Side-chain recognition of a ubiquitin-like domain by an antibody Fv

The starting design was an antibody Fv seated across the strands and a helix of its target, a ubiquitin-like domain-containing protein from Paenibacillaceae. All structures and binding outcomes here were computed, not measured.

Target sequence: MIFLYVYEQGNPPALCLPVNPEDKWAEFKQVIGGLYKLNADEAKMTYFDEPFTPQDDRTLAELGIKHKGLLKIVG

Starting design: VH: QVQLVQSGAEVKKPGSSVKVSCKASGYTLNSKISNWVRQAPGQGLEWMGRIHTGSGDTDYNGKFKGRVTITADKSTSTAYMELSSLRSEDTAVYYCARDPRLLYLIGYWGQGTLVTVSS VL: DIVMTQTPLSLPVTPGEPASISCRSSKSHEDDIGGNNVYWYLQKPGQSPQLLIYQGYLLASGVPDRFSGSGSGTDFTLKISRVEAEDVGVYYCAQITVDSSTFGGGTKVEIK

This is the structural model for those sequences.
Amino acid sequence: MIFLYVYEQGNPPALCLPVNPEDKWAEFKQVIGGLYKLNADEAKMTYFDEPFTPQDDRTLAELGIKHKGLLKIVG
Amino acid sequence: QVQLVQSGAEVKKPGSSVKVSCKASGYTLNSKISNWVRQAPGQGLEWMGRIHTGSGDTDYNGKFKGRVTITADKSTSTAYMELSSLRSEDTAVYYCARDPRLLYLIGYWGQGTLVTVSS
Amino acid sequence: DIVMTQTPLSLPVTPGEPASISCRSSKSHEDDIGGNNVYWYLQKPGQSPQLLIYQGYLLASGVPDRFSGSGSGTDFTLKISRVEAEDVGVYYCAQITVDSSTFGGGTKVEIK
């Protein structure tokens, strides 16, 4: 298990989510969509302020998400 | 709606083992995390361990010194907790708990299973 | 290991009055926890526990908005703005770490 910080731009504070790095983006993005009441397929995100364009068949680890990583929803 | 149904109450002798089951039913959830928590009579909640069924990853409370084994069967949506080398202080209600999300939360709880350990 | 200390241990209340329960985590294990990764549970008499609040302040589904959570660092608070008779029971805080979870000792809320 790792912690992933998720932050909606302009809307502090960040959530500290306990996640498994072996989970796939296809499933995990729906958790984000539910938490923030948004369409996960259309959300624009950054990871540590760099553009983040994930693939559904990749795990969080394969996408480079690490313990105490920062994922921002920017639009 | 999630429903977690646990196996029935058990009476055990010291030194034996118990295996409690927890089946998820009703509205299907994409939860992969199952927790086990116990509560001795008149006492608080004590976390025993958890499993992530997708990866097989487990974490255990070190208090139990390896006496706890948590497993799962994805095909039946059932999790199991086995506690070995039972002692009288292991008399408790054993709860399973799951979260409908891929988060390690302790969200929905089963009805509890009373395990009584007596001579 | 994280130690979660709840105060008070017993909280007699009058219906309609506010109530407040405090939970403090040990600082020695702060690197193993997320900042807002505090959870609140209610165990009503004769029932299984139920989740009230996750991530320090988010209400679980079906939980009335008279419940609120706050806090940061090591100090966390559950508040009930107006206690109702159905709110009696034992309240537990909890934290999740990378390799474990820990419950507080509980706070019994009862009508006086």

Binder residues are marked HC (heavy chain) or LC (light chain), and unmarked residues belong to the target. Numbering is sequential along each chain.

In CDR-H3, HC L102 and HC L103 met V31 on the helix, while HC Y104 lay against M1, P18, V19 and N20, hydrogen-bonding to N20 and, backbone to backbone, to P18. HC K32 formed salt bridges with D23 and E27. In CDR-H2, HC H52 hydrogen-bonded to D23, and HC S55 and HC D57 to N20. The light chain covered M1, F3 and L15, with LC Q55 bonding to the C16 backbone.

Trial 1. HC Y104L + LC N36L was expected to weaken binding greatly. The HC leucine kept none of the tyrosine's contacts, and LC L36 only grazed C16. Leucine probably lacked the reach and broad ring needed to span M1 and P18 to N20.

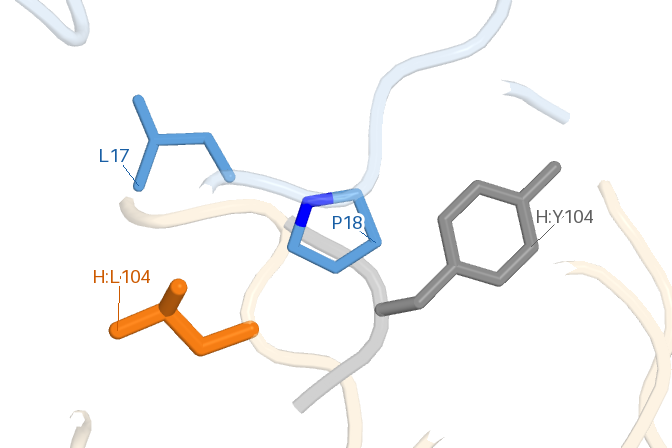
HC Y104L near L17 and P18, with the old side chain gray, the new one orange and target residues blue. Here and below, any dashes link polar atoms that lie close in one sampled model; the discussion ignores those that don't recur across predictions.

Trial 2. With HC D57L + HC Y104L + LC N37V, predicted binding fell far below that of the parent sequence, the best design so far. No reliable pose emerged to explain why, although the swaps had replaced two hydrogen-bond partners of N20, HC D57 and HC Y104, with nonpolar residues.

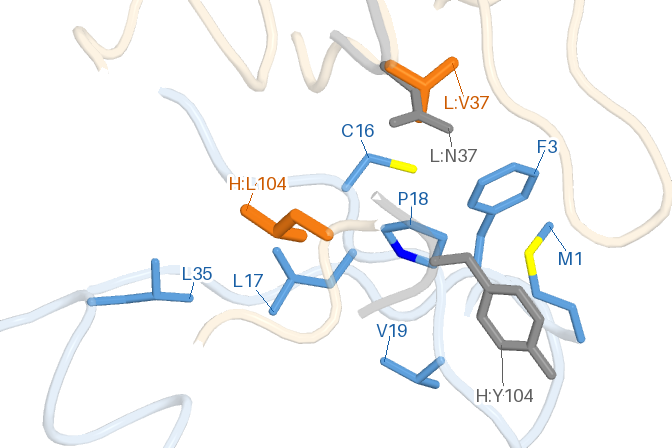
HC Y104L and LC N37V laid onto the earlier pose, near M1, F3, C16 and P18.

Trial 3. Modelled binding by the HC R101P + LC I33F variant trailed far behind that of the parent sequence. LC F33 found nonpolar contact with A14 and L70, but HC P101 lost the arginine's light touch on V31 and L35, and both CDR-H2 hydrogen bonds to N20 disappeared. Proline restricts the backbone and may have distorted CDR-H3.

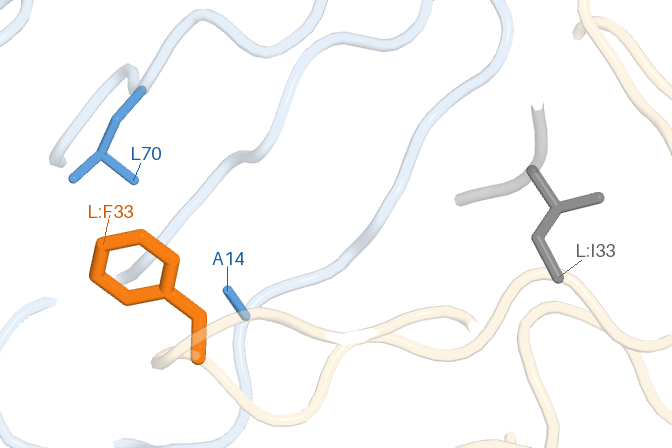
LC I33F beside A14 and L70.

Trial 4. The predicted interface for HC L102H + LC Y57H was much worse than that of the parent sequence. HC L102 had nestled among D23, E27, F28 and V31, whereas histidine kept only V31. LC position 57 remained marginal, so a flat, polar ring fitting poorly against the helix seemed the likelier cause.

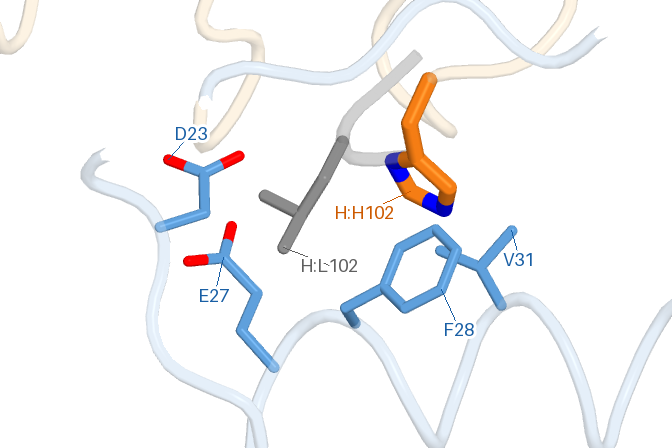
HC L102H with D23, E27, F28 and V31.

Trial 5. LC D32L + LC T97G + LC V98F was expected to weaken binding. The first two swaps left their contacts unchanged, while LC F98 kept M1 but traded F3 for H67. Losing F3 may have mattered, or glycine may have loosened CDR-L3.

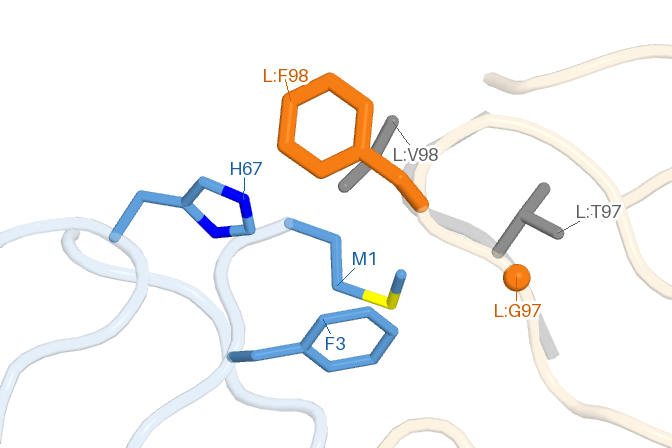
LC V98F and LC T97G near M1, F3 and H67.

Trial 6. With HC R50Y + HC H52Q + LC D31E, the design ranked far below the parent sequence in predicted binding. It could not be placed reliably, leaving the cause uncertain. Of the replaced residues, only HC H52 had been firmly engaged, resting on N20 and hydrogen-bonding to D23.

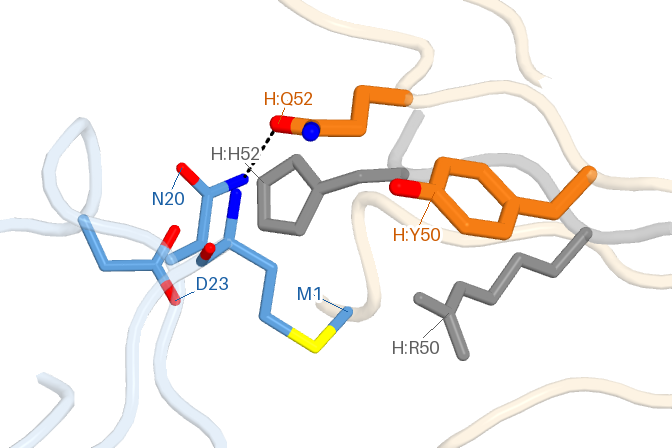
HC H52Q and HC R50Y with M1, N20 and D23.

Trial 7. Computed binding by the HC R101N + LC I33L variant surpassed that of the parent sequence. HC N101 settled against V31, which arginine had only brushed, and LC L33 exchanged a glancing contact with F3 for packing against L70. A shorter side chain by the helix, a new hydrophobic pairing, or both could have helped. Both swaps were carried forward.

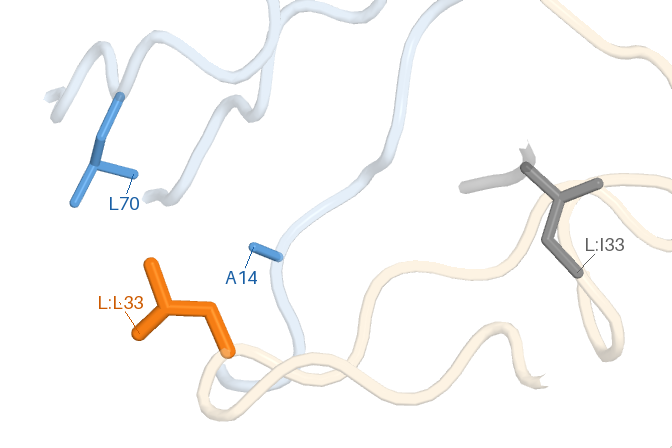
LC I33L beside A14 and L70.

Trial 8. The modelled interface for HC N101T + HC L103I + HC L105F was worse than that of the new parent sequence. HC I103 preserved contact with L17 and V31, but HC T101 only skimmed V31 and HC F105 lost the leucine's contact with P18. Looser CDR-H3 packing was a plausible cause, though no swap could be singled out.

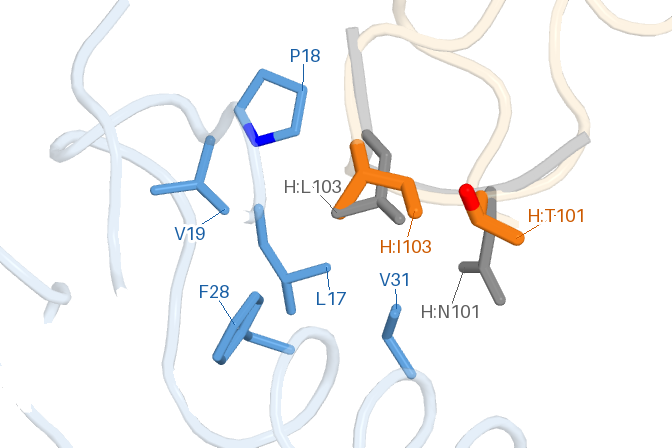
HC L103I and HC N101T near L17, F28 and V31.

Trial 9. HC Y104I + LC Y57F was expected to weaken binding sharply. HC I104 made no lasting contact, and CDR-H2 lost its hydrogen bonds to N20. LC F57 added L15 to its contact with P13, and other binder residues reached M1 and L35, but this scattered packing apparently could not replace HC Y104.

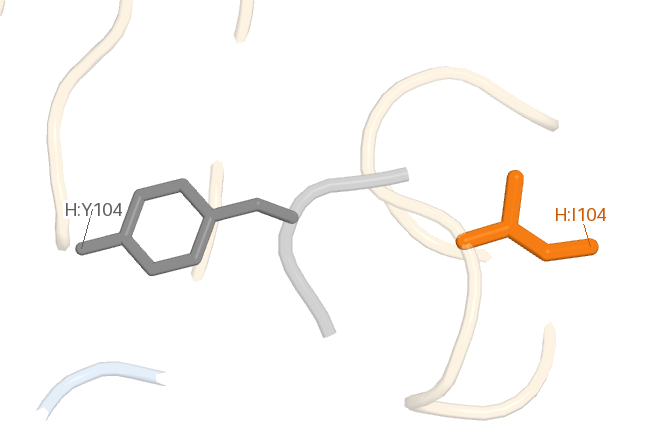
HC Y104I, with no target residue close enough to be drawn.

Trial 10. With HC H52N + LC Y57S, predicted binding dropped far below that of the parent sequence. There was no dependable pose to interpret. Both swaps replaced rings with smaller polar groups, which may have fallen short of N20 and D23 on the HC side and P13 on the LC side.

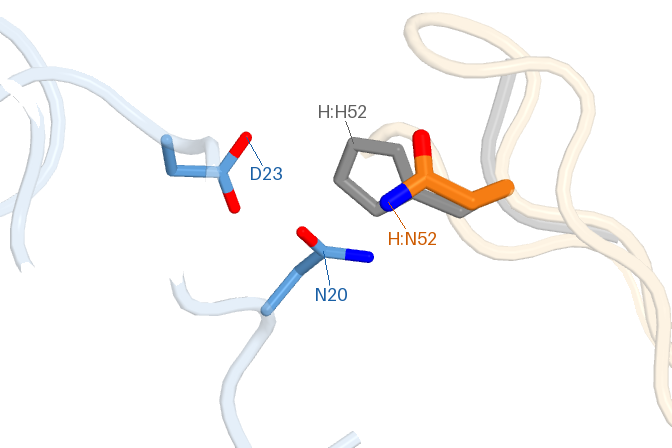
HC H52N laid onto the earlier pose, beside N20 and D23.

Trial 11. Predicted binding by the HC N30L + LC V98E variant exceeded that of the parent sequence. HC L30 pressed against E27, which asparagine had scarcely reached. LC E98 gave up M1 but kept F3 and hydrogen-bonded to H67, a natural partner for a carboxylate. These gains apparently outweighed the loss of two contacts with P18, the HC Y104 backbone bond and HC L105 packing. Both swaps were kept.

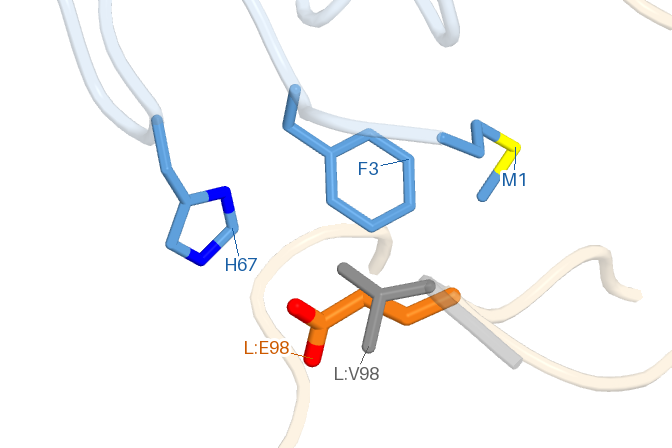
LC V98E with M1, F3 and H67.

Trial 12. The computed interface for LC Y39H + LC L58M was poorer than that of the parent sequence. LC M58 left L15 and only grazed L35, while LC H39 lost a faint contact with P18. Branched leucine may have covered L15 better than flexible methionine could.

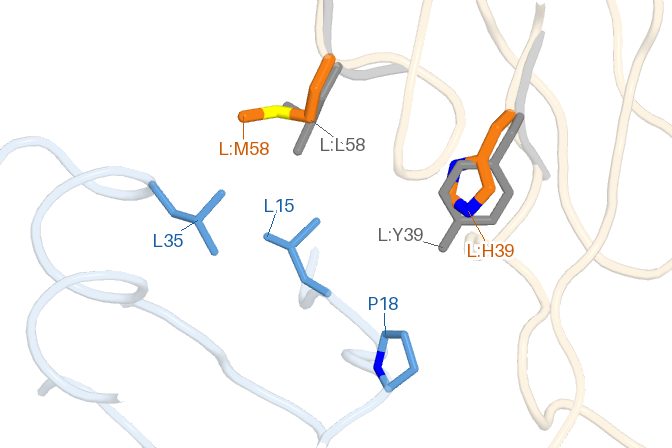
LC L58M and LC Y39H near L15, P18 and L35.

Trial 13. HC I106P + LC N36Q was expected to weaken binding severely. LC Q36 brushed Y5 and the stretch from P13 to C16, while HC position 106 held no stable contact before or after. Yet HC D57 lost N20 and HC L102 lost D23, suggesting an indirect effect, perhaps of proline on the shape of CDR-H3.

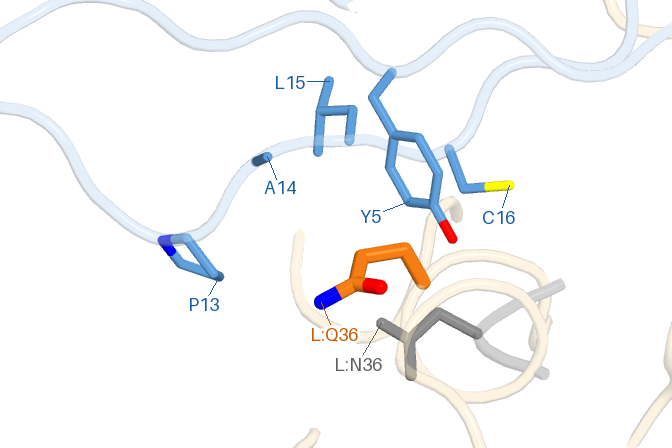
LC N36Q alongside Y5 and P13 to C16.

Trial 14. With HC Y104I + LC N37I, the design ranked far below the parent sequence in modelled binding. LC I37 kept F3 and added C16, but HC I104 again disengaged, and HC L30 and HC N101 lost their packing on the helix. The tyrosine seemed to help seat the surrounding heavy-chain loops.

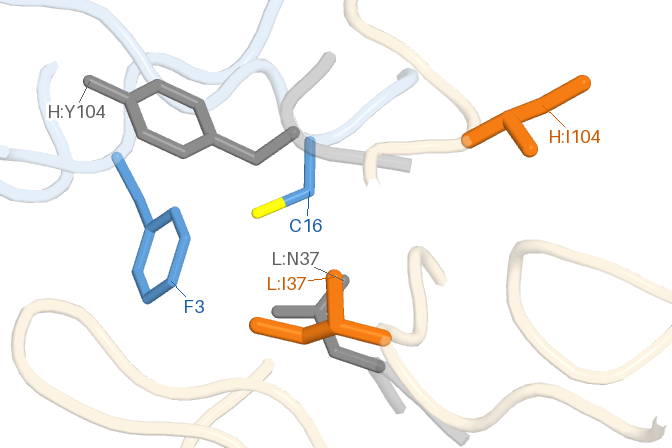
HC Y104I and LC N37I, with F3 and C16.

Trial 15. Predicted binding by the HC I106P + LC G34D + LC N36Q variant lagged far behind that of the parent sequence. LC D34 gained a hydrogen bond to Y5 and a salt bridge to K68. However, CDR-H2 lost its bonds to N20 and HC N101 lost V31, so the aspartate apparently could not offset the pair of swaps from trial 13.

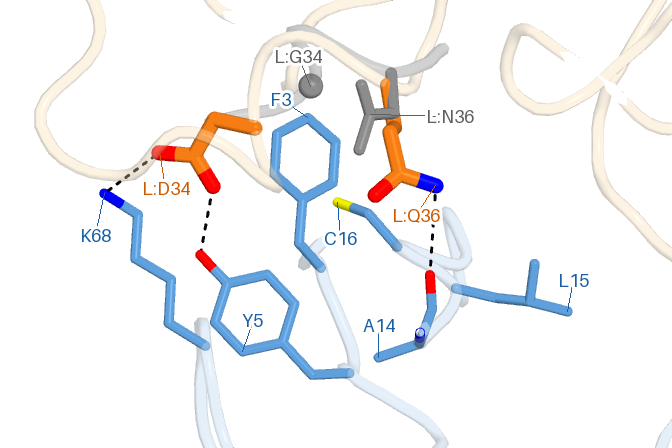
LC G34D and LC N36Q near Y5, A14, C16 and K68.

Trial 16. The modelled interface for HC Y104Q + LC Y54F was far worse than that of the parent sequence. LC F54, in the framework, still rested on L35, but HC Q104 found no stable partner. The pose shifted, giving LC D31 a salt bridge to K68 while HC S55 lost N20 and E22. A polar amide seemed no better a substitute for HC Y104 than an aliphatic chain.

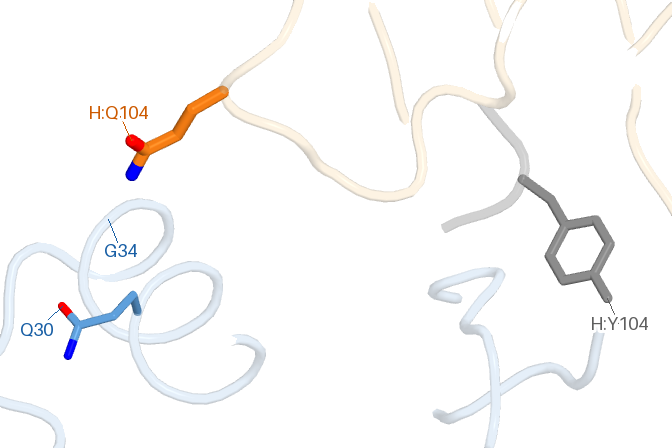
HC Y104Q with Q30 and G34 of the target.

Trial 17. HC L105F + LC G34D + LC S101L was expected to improve binding. Where glycine had merely brushed C16, LC D34 lay against F3, hydrogen-bonded to Y5 and paired its charge with K68. HC Y104 regained its backbone bond to P18, and LC N37 traded F3 packing for a bond to the C16 backbone. Neither HC F105 nor LC L101 engaged the target, making aspartate the likeliest contributor, though indirect effects remained possible. All three were carried forward.

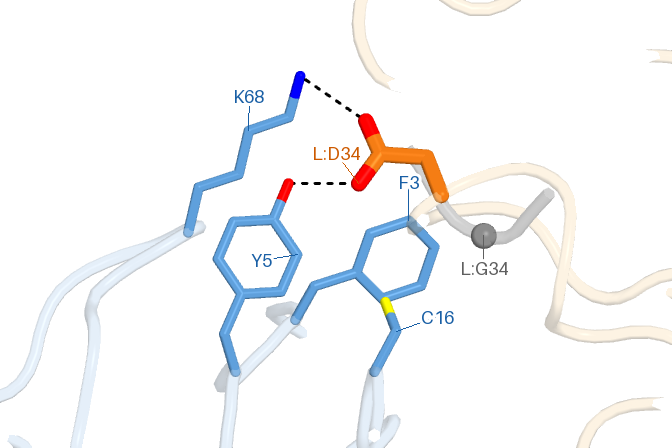
LC G34D among F3, Y5, C16 and K68.

Trial 18. With HC H52N + LC N36Q, predicted binding fell below that of the parent sequence. LC Q36 bonded to the A14 backbone and lay along L15 and C16. However, HC N52 lacked the histidine's bond to D23, HC K32 lost its salt bridge there, and HC S55 lost N20 and E22. The histidine probably supported this wider polar network.

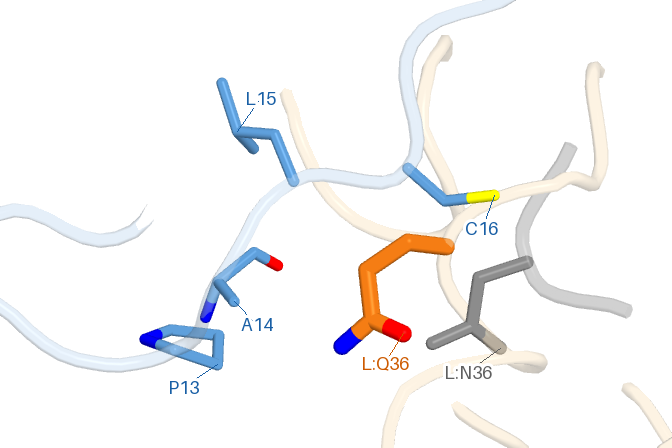
LC N36Q beside P13, A14, L15 and C16.

The best design came from trial 17 and carried HC N30L + HC R101N + HC L105F + LC I33L + LC G34D + LC V98E + LC S101L. It was predicted to bind far better than the starting design, with a confidently modelled interface.

Final design: VH: QVQLVQSGAEVKKPGSSVKVSCKASGYTLLSKISNWVRQAPGQGLEWMGRIHTGSGDTDYNGKFKGRVTITADKSTSTAYMELSSLRSEDTAVYYCARDPNLLYFIGYWGQGTLVTVSS VL: DIVMTQTPLSLPVTPGEPASISCRSSKSHEDDLDGNNVYWYLQKPGQSPQLLIYQGYLLASGVPDRFSGSGSGTDFTLKISRVEAEDVGVYYCAQITEDSLTFGGGTKVEIK

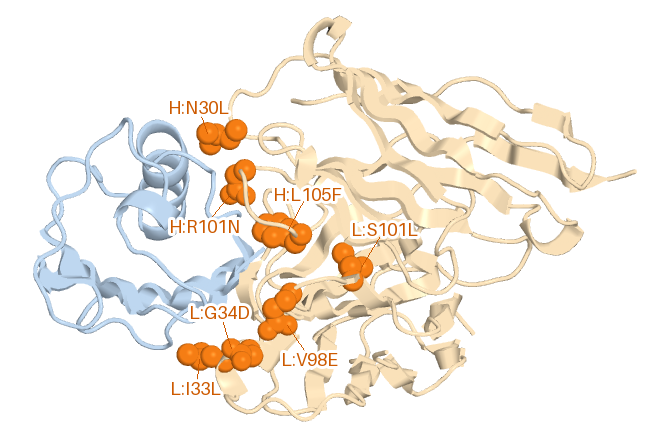
The final complex, with the target pale blue, the binder pale orange and side chains that differ from the start as orange spheres.

The predictions favored a core of tyrosine at HC 104, spanning M1 and P18 to N20, and leucines at HC 102 and HC 103 against the helix and L17. Beside it, they favored keeping the polar set of HC K32, HC H52, HC S55 and HC D57 facing N20, D23 and E27, along with LC L58 on L15.

Predicted gains came around this core, always from combined swaps: leucines at HC 30 and LC 33 for packing, a compact asparagine at HC 101 by V31, and carboxylates at LC 34 for Y5 and K68 and at LC 98 for H67. The predictions disfavored designs that replaced HC Y104 or HC H52, put histidine at HC 102, or introduced proline at HC 101 or HC 106. New light-chain contacts never made up for a broken network around N20 and D23.